Designing a helical minibinder against PH0828

The site on PH0828, a putative gamma-glutamylcyclotransferase from Archaea, poses a mixed chemical problem. Proline, leucine and aromatic side chains lie close to charged residues and accessible backbone groups, so a binder has to cover nonpolar surface without leaving polar atoms stranded. All structures and binding outcomes described here come from computation, not measurement.

Target sequence: MSYKEKSVRIAVYGTLRKGKPLHWYLKGAKFLGEDWIEGYQLYFEYLPYAVKGKGKLKVEVYEVDKETFERINEIEIGTGYRLVEVSTKFGKAFLWEWGSKPRGKRIKSGDFDEIR

Starting binder, 74 residues: NPPTVEDLVREAEELVRVAYRMPKEEFAEALFSFLMKREDLVQREGDAIPERPWRRLVDLADRLLRIFNEFLRQ

The two are predicted to dock like this:
Amino acid sequence: MSYKEKSVRIAVYGTLRKGKPLHWYLKGAKFLGEDWIEGYQLYFEYLPYAVKGKGKLKVEVYEVDKETFERINEIEIGTGYRLVEVSTKFGKAFLWEWGSKPRGKRIKSGDFDEIR
Amino acid sequence: NPPTVEDLVREAEELVRVAYRMPKEEFAEALFSFLMKREDLVQREGDAIPERPWRRLVDLADRLLRIFNEFLRQ
Repeated sequence: MSYKEKSVRIAVYGTLRKGKPLHWYLKGAKFLGEDWIEGYQLYFEYLPYAVKGKGKLKVEVYEVDKETFERINEIEIGTGYRLVEVSTKFGKAFLWEWGSKPRGKRIKSGDFDEIR
Repeated sequence: NPPTVEDLVREAEELVRVAYRMPKEEFAEALFSFLMKREDLVQREGDAIPERPWRRLVDLADRLLRIFNEFLRQ
């Protein structure tokens, strides 16, 4: 993925999505659109957990400045997610996957919008 | 009446005060309920939210998220 000055592309599937509890962190970000990515299963228990596996995952893709990216990354890494790069129809984007055994029940659709 | 930014600051301050004395599941539910109220406030008021209490609210929410992360690691 190629960074432009002050711009980082991210794909978010959970609490950062529109209408979800942490969406405020994306204030001022450029929304590129929605996509479905392959190779993830989504689980939920208070937090959404995207883990590698057969399935699909609904994402919203944004461009954010470096300050926003670093703030989100600090929170996500602190929670226990790991930063990876995924391909989207808008290009490569950073995503915070869950690298361990997920908690809760599977959301079979892969779409966190089902939750609230 | 929907909560003001000052109402949410008081709610967050109380959650910080009691975080280690409540069950983790209750804390998680209270935290995410609070975060949704903050998101609702942003949608209602946007840039009209006074800067000083907003800044306080952001700092408290970050602190609460760090406490929650601590609980997840146990």

From the binder's helix 2, Phe32, Leu35 and Met36 gather around target Pro21, while binder Glu39 hydrogen-bonds to the backbone of target Trp24. Binder Val42, Trp54 and Val58 lie against that tryptophan. Farther along helix 3, the binder makes polar contacts with target Tyr25, Arg71, Gly78 and Thr79. Each round applies replacements to the working design, the best binder so far, and is compared with it.

Round 1 makes D47S+D62E, and predicted affinity is higher. In a binder loop, Ser47 gives up the aspartate's salt bridge with target Lys27. On helix 3, Glu62 keeps the hydrogen bond to target Tyr25 and the salt bridge with Arg71. Its extra methylene may let it reach them more comfortably, but neither replacement is tested alone. Both enter the working design.

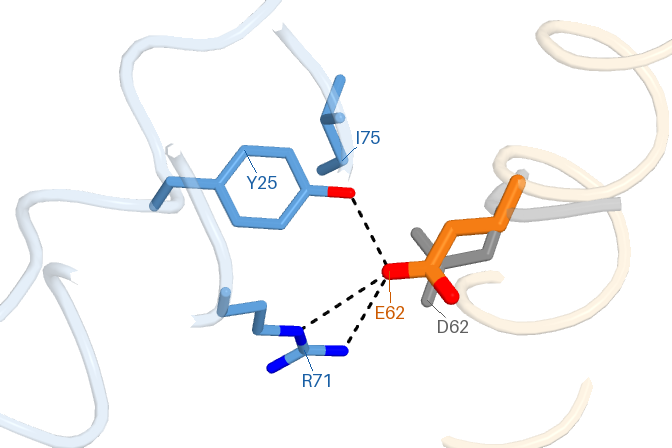
D62E beside target Tyr25, Arg71 and Ile75, with the old side chain in gray, the new one in orange and target residues in blue. Each close-up shows one of several predicted models, with close polar atoms joined by dashes; the text follows the consensus of the predictions, so the two can differ.

In round 2, E25V is predicted to weaken binding greatly. Binder Glu25, on helix 2, only grazes target Tyr46, yet the variant cannot be placed reliably on the target. So slight a contact does not explain the loss, and glutamate stays.

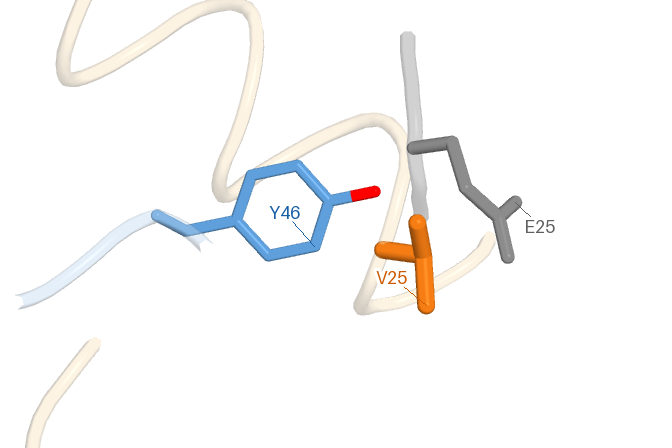
E25V next to target Tyr46.

Round 3 tries L72R, which is predicted to be strongly deleterious. Leu72, on binder helix 3, has a backbone hydrogen bond to target Arg103. The variant's binding mode is uncertain, but bringing one arginine near another could cause repulsion. The replacement is dropped.

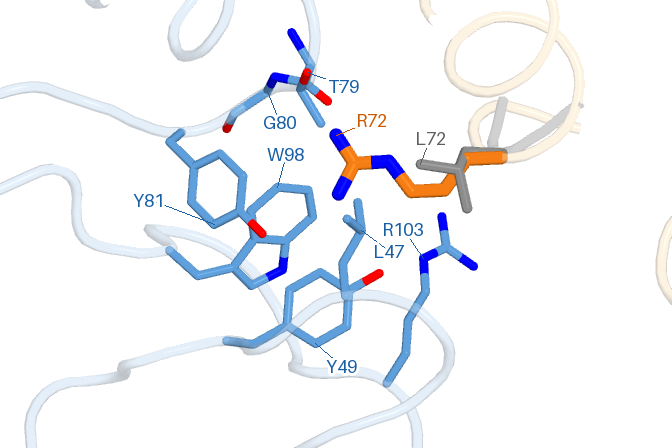
L72R overlaid on the earlier design's pose, with target residues including Leu47, Tyr49, Thr79 and Arg103.

With F32E in round 4, predicted affinity is much lower. The phenylalanine on binder helix 2 rests against target Pro21 and Leu47, and no dependable complex emerges with glutamate. Those nonpolar partners probably cannot repay the cost of stripping water from a carboxylate. Phe32 is retained.

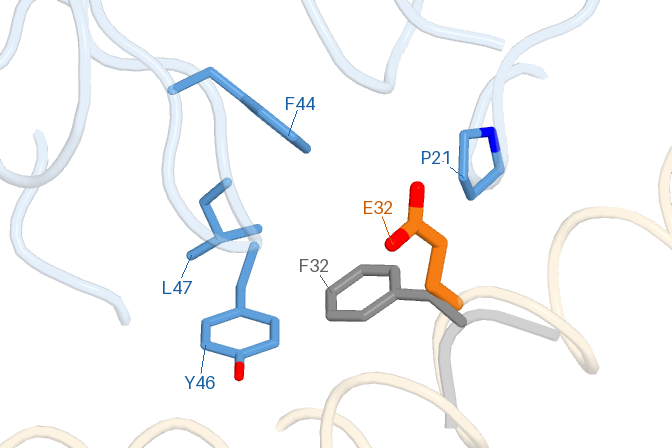
F32E with target Pro21, Phe44, Tyr46 and Leu47.

The round 5 variant, L35A+L72F, is predicted to bind far more weakly. Binder Leu35, on helix 2, covers target Pro21 and Leu22, which alanine may be too short to do, while Phe72 adds bulk near target Arg103. The variant has no settled position, and either replacement could be responsible. Neither is kept.

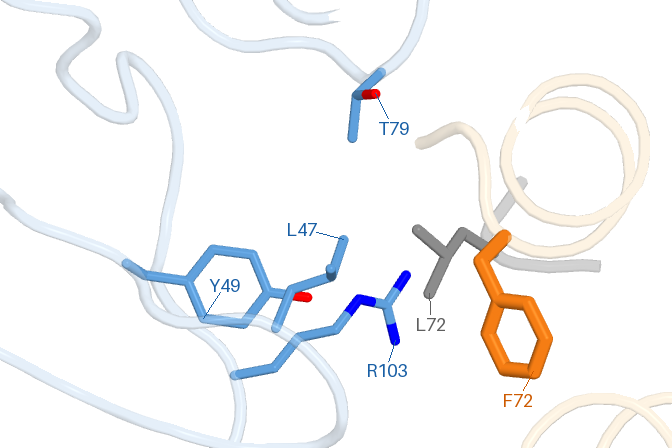
L72F among target Leu47, Tyr49, Thr79 and Arg103.

Round 6 combines L35I+M36L and is predicted to weaken binding sharply. In the working design, Leu35 meets target Pro21 and Leu22, and its neighbour Met36 meets target Lys20 and Pro21. Both replacements remain hydrophobic, yet the docking becomes unreliable. This suggests that shape matters here: isoleucine branches closer to the backbone than leucine, and leucine is less pliable than methionine. The pair is discarded.

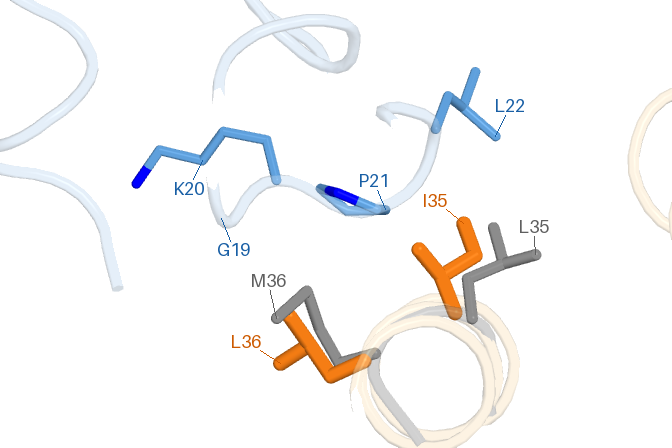
L35I+M36L superimposed on the earlier design's pose, beside target Gly19, Lys20, Pro21 and Leu22.

W54I, in round 7, gives much lower predicted affinity. Trp54 on binder helix 3 lies against target Trp24, and without it the model finds no convincing arrangement. Isoleucine presumably cannot match the broad surface that one indole ring offers another, so the tryptophan stays.

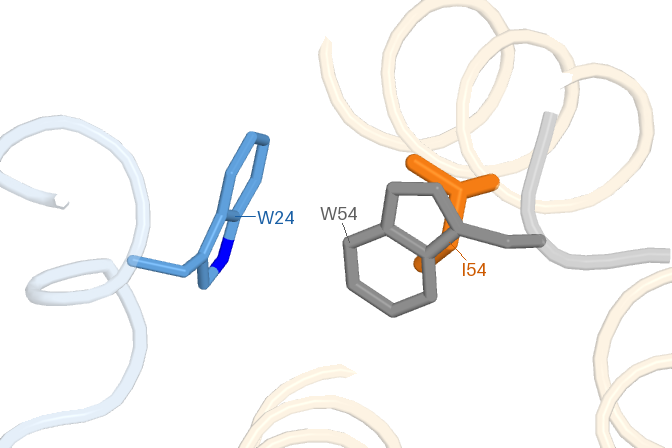
W54I next to target Trp24.

Round 8 introduces E29W+L35V, a pair predicted to be highly deleterious. Binder Glu29, on helix 2, only brushes target Tyr46, whereas Leu35 sits on target Pro21 and Leu22. Valine may fall short of that patch, or the bulky tryptophan may interfere, but the modelled complex is too uncertain to say. Both are set aside.

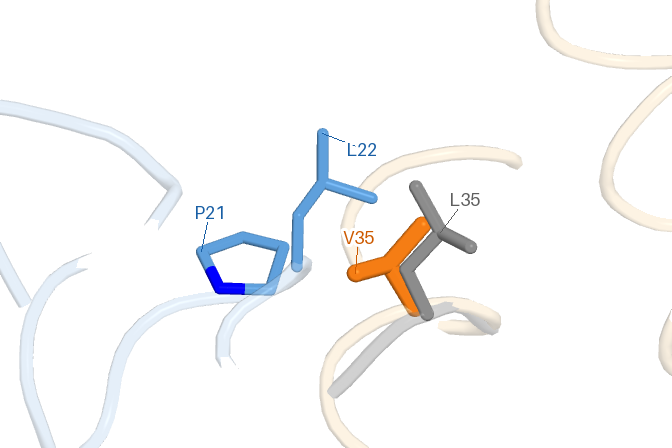
L35V laid over the earlier design's pose, with target Pro21 and Leu22.

In round 9, the E25L variant is predicted to bind much more weakly. As with valine, no trustworthy placement results, and the marginal contact of binder Glu25 with target Tyr46 offers no explanation. Leucine suits helices well, so lost charge or polarity is a likelier common cause than poor helix formation. Glu25 remains.

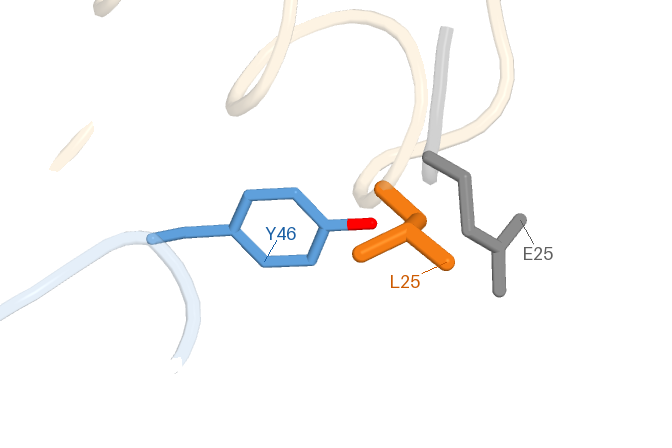
E25L next to target Tyr46.

Round 10 makes F32I+E39S, and predicted affinity falls steeply. The binder loses the ring that covers target Pro21 and Leu47, along with the glutamate that lies against target Pro21, His23 and Trp24 and hydrogen-bonds to the backbone of His23 and Trp24. Serine is probably too short to substitute, though the variant's geometry is unresolved and the effects cannot be separated. The working design is unchanged.

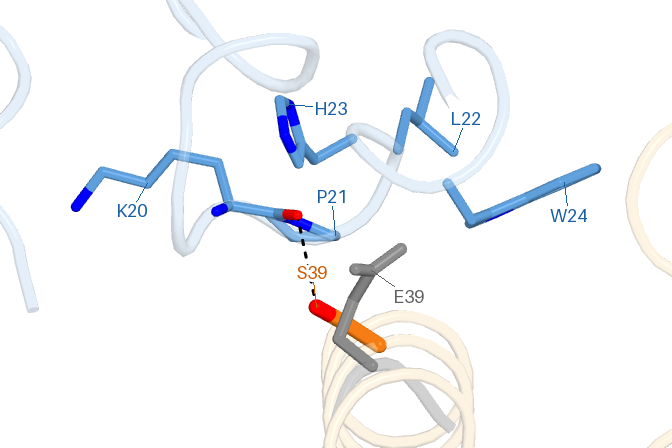
E39S with the target stretch from Lys20 to Trp24.

E39I+N69S, in round 11, is predicted to weaken binding severely. Isoleucine has no polar side-chain atoms to take over from binder Glu39. On helix 3, serine shortens the asparagine that hydrogen-bonds to target Thr79 and the backbone of Gly78. No reliable pose remains, perhaps because both helices lose polar anchoring. Neither replacement is carried forward.

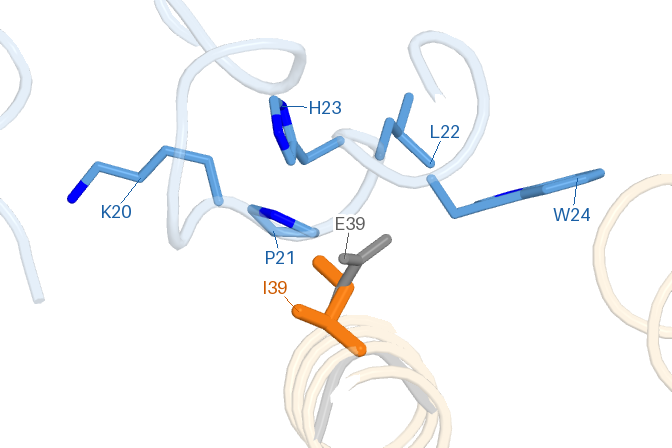
E39I overlaid on the earlier design's pose, with target Lys20 through Trp24.

Round 12 tries F34L, and predicted affinity is much higher. Neither phenylalanine nor leucine at this position on binder helix 2 makes lasting contact with the target, so the contacts do not explain the gain. Leucine might improve how the binder's own helices fit together. F34L joins the working design.

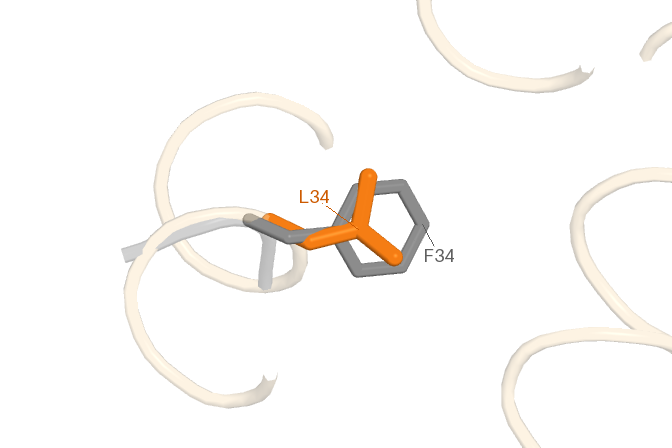
F34L, with no target residue close enough to be drawn.

In round 13, E62T+F68L is predicted to be strongly deleterious. Binder Thr62 only skims target Tyr25, losing the glutamate's hydrogen bond to it and the salt bridge with Arg71. Also on helix 3, Leu68 still meets target Leu47 but not Tyr46, which the phenylalanine reached. Binder Asn69 loses its hydrogen bond to target Thr79 too. Both smaller side chains appear to lack reach, and both are rejected.

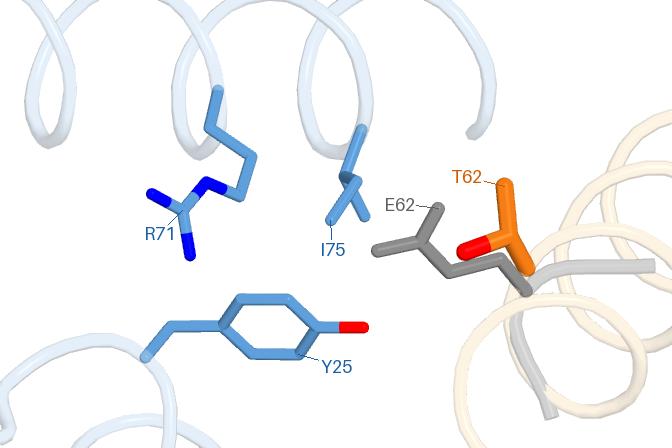
E62T beside target Tyr25, Arg71 and Ile75.

The round 14 variant, R38K+E62R, is predicted to bind far more weakly. Arg38, on binder helix 2, has only glancing contact with target Pro21, Leu22 and Tyr25, and lysine preserves its charge. Arg62 reverses the charge facing target Arg71, making repulsion a plausible cause, although there is no credible complex to inspect. Neither is adopted.

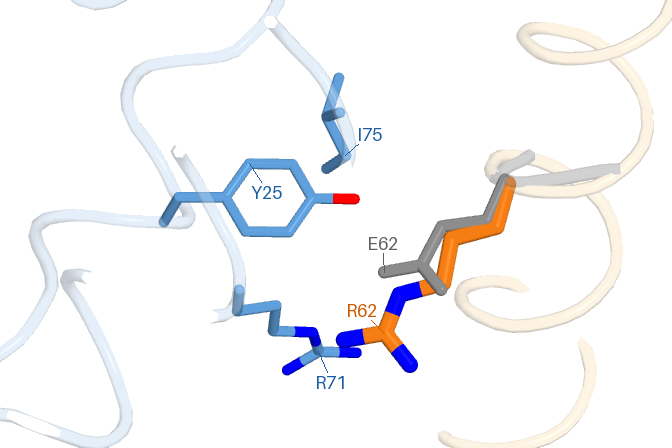
E62R superimposed on the earlier design's pose, with target Tyr25, Arg71 and Ile75.

Round 15 makes E62K alone, and predicted affinity is far lower. Lysine removes the carboxylate that engages target Tyr25 and Arg71, and the binder's placement becomes doubtful. Aspartate and glutamate both form those bonds, which suggests that this position needs an acid. Glu62 stays.

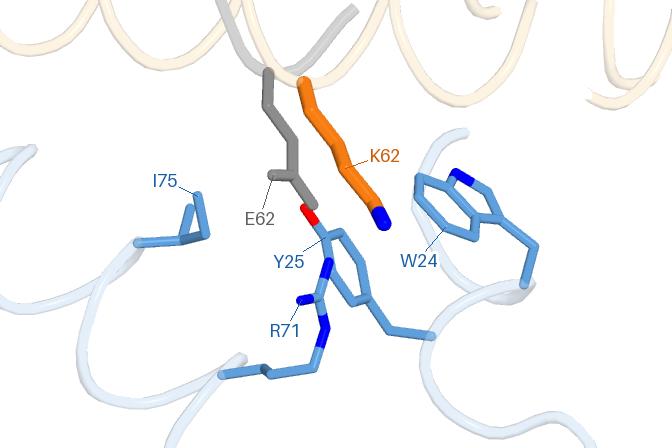
E62K with target Trp24, Tyr25, Arg71 and Ile75.

E29K+N69Q, in round 16, is predicted to weaken binding substantially. Binder Lys29 brushes target Tyr46, where the glutamate now has no steady contact. Gln69 keeps the hydrogen bond to target Thr79, adds one to the backbone of Ile75 and touches Gly78. However, binder Glu39 trades contact with target Pro21 for Gly19 and loses its bonds to the His23 and Trp24 backbone. A local gain may thus come with a costly shift elsewhere. The pair is dropped.

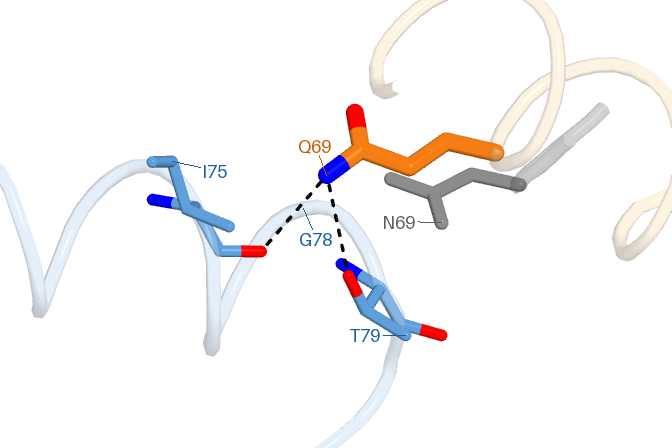
N69Q beside target Ile75, Gly78 and Thr79.

Round 17 tries N69H, which is predicted to be markedly deleterious. Histidine lies against target Gly78 and Thr79 and hydrogen-bonds to their backbone, in place of the asparagine's bond to the Thr79 side chain. Binder Arg73 loses its bond to the Gly78 backbone. As with glutamine, a larger residue here may disturb other contacts. Asn69 is kept.

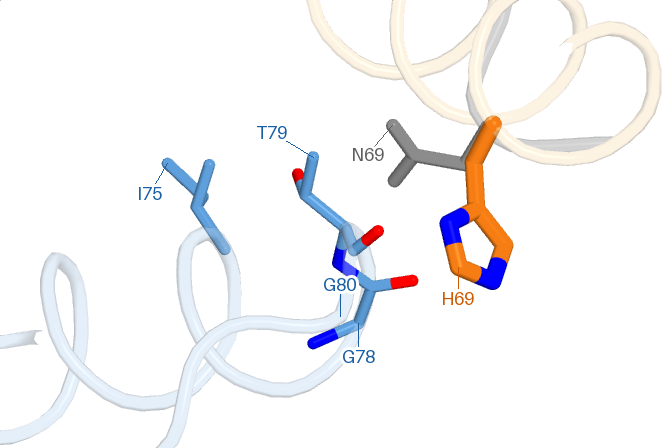
N69H with target Ile75, Gly78, Thr79 and Gly80.

In round 18, the R38M variant is predicted to bind much more tightly. Where arginine only skirts target Pro21, Leu22 and Tyr25, methionine settles against Trp24, probably because a flexible, uncharged chain suits the indole surface. Binder Leu35 now reaches Trp24 too, and Glu39 leaves target Pro21 to contact Gly19 and hydrogen-bond to its backbone. Binder Ala28 and Phe32 lose touch with target Tyr46 and Leu47, respectively. R38M is carried forward.

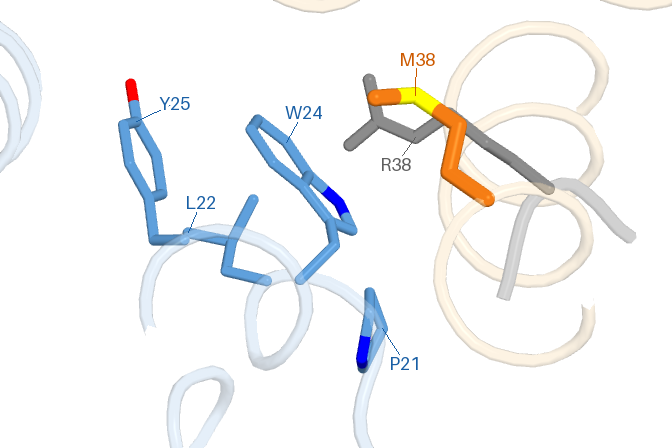
R38M among target Pro21, Leu22, Trp24 and Tyr25.

The best design overall carries F34L+R38M+D47S+D62E. Its predicted affinity is much higher than that of the starting binder, and its interface is modelled with confidence.

Final sequence: NPPTVEDLVREAEELVRVAYRMPKEEFAEALFSLLMKMEDLVQREGSAIPERPWRRLVDLAERLLRIFNEFLRQ

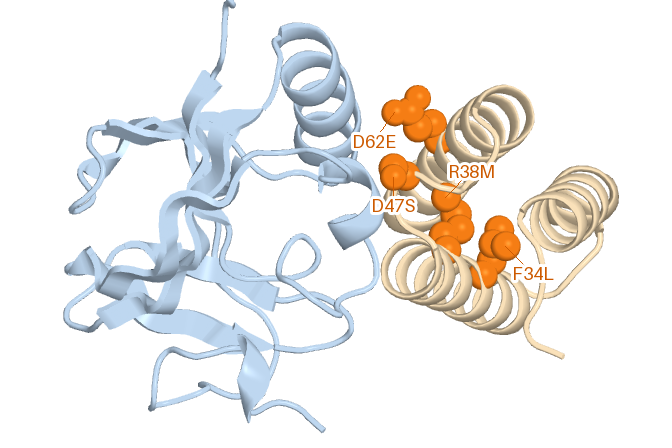
The final complex, with the target in pale blue, the binder in pale orange and side chains that differ from the start as orange spheres.

The predictions favor generous nonpolar coverage of target Trp24 and the neighbouring Pro21 and Leu22. Binder Leu35, Met38, Val42, Trp54, Val58, Ala61 and Leu65 surround the tryptophan, while Phe32, Leu35 and Met36 cover the proline. Single replacements support a large aromatic at binder position 54, methionine over arginine at 38, and phenylalanine over an acid at 32. Leu35 and Met36 also look worth keeping, though that evidence comes only from paired replacements.

Around this patch, the predictions favor polar side chains of matching charge and length. Binder Glu39 reaches the target backbone, an acid at 62 engages target Tyr25 and Arg71, and the compact Asn69 meets target Thr79 while binder Arg73 bonds to the backbone of target Gly78. Leu34 and Glu25 are also preferred in the binder, for reasons the contacts do not reveal. The changes to avoid, on these predictions, are positive charge facing target Arg71 or Arg103, a carboxylate against the proline patch, valine or leucine at binder position 25, extra bulk at 69, and trimming the side chains that cover target Pro21 and Trp24.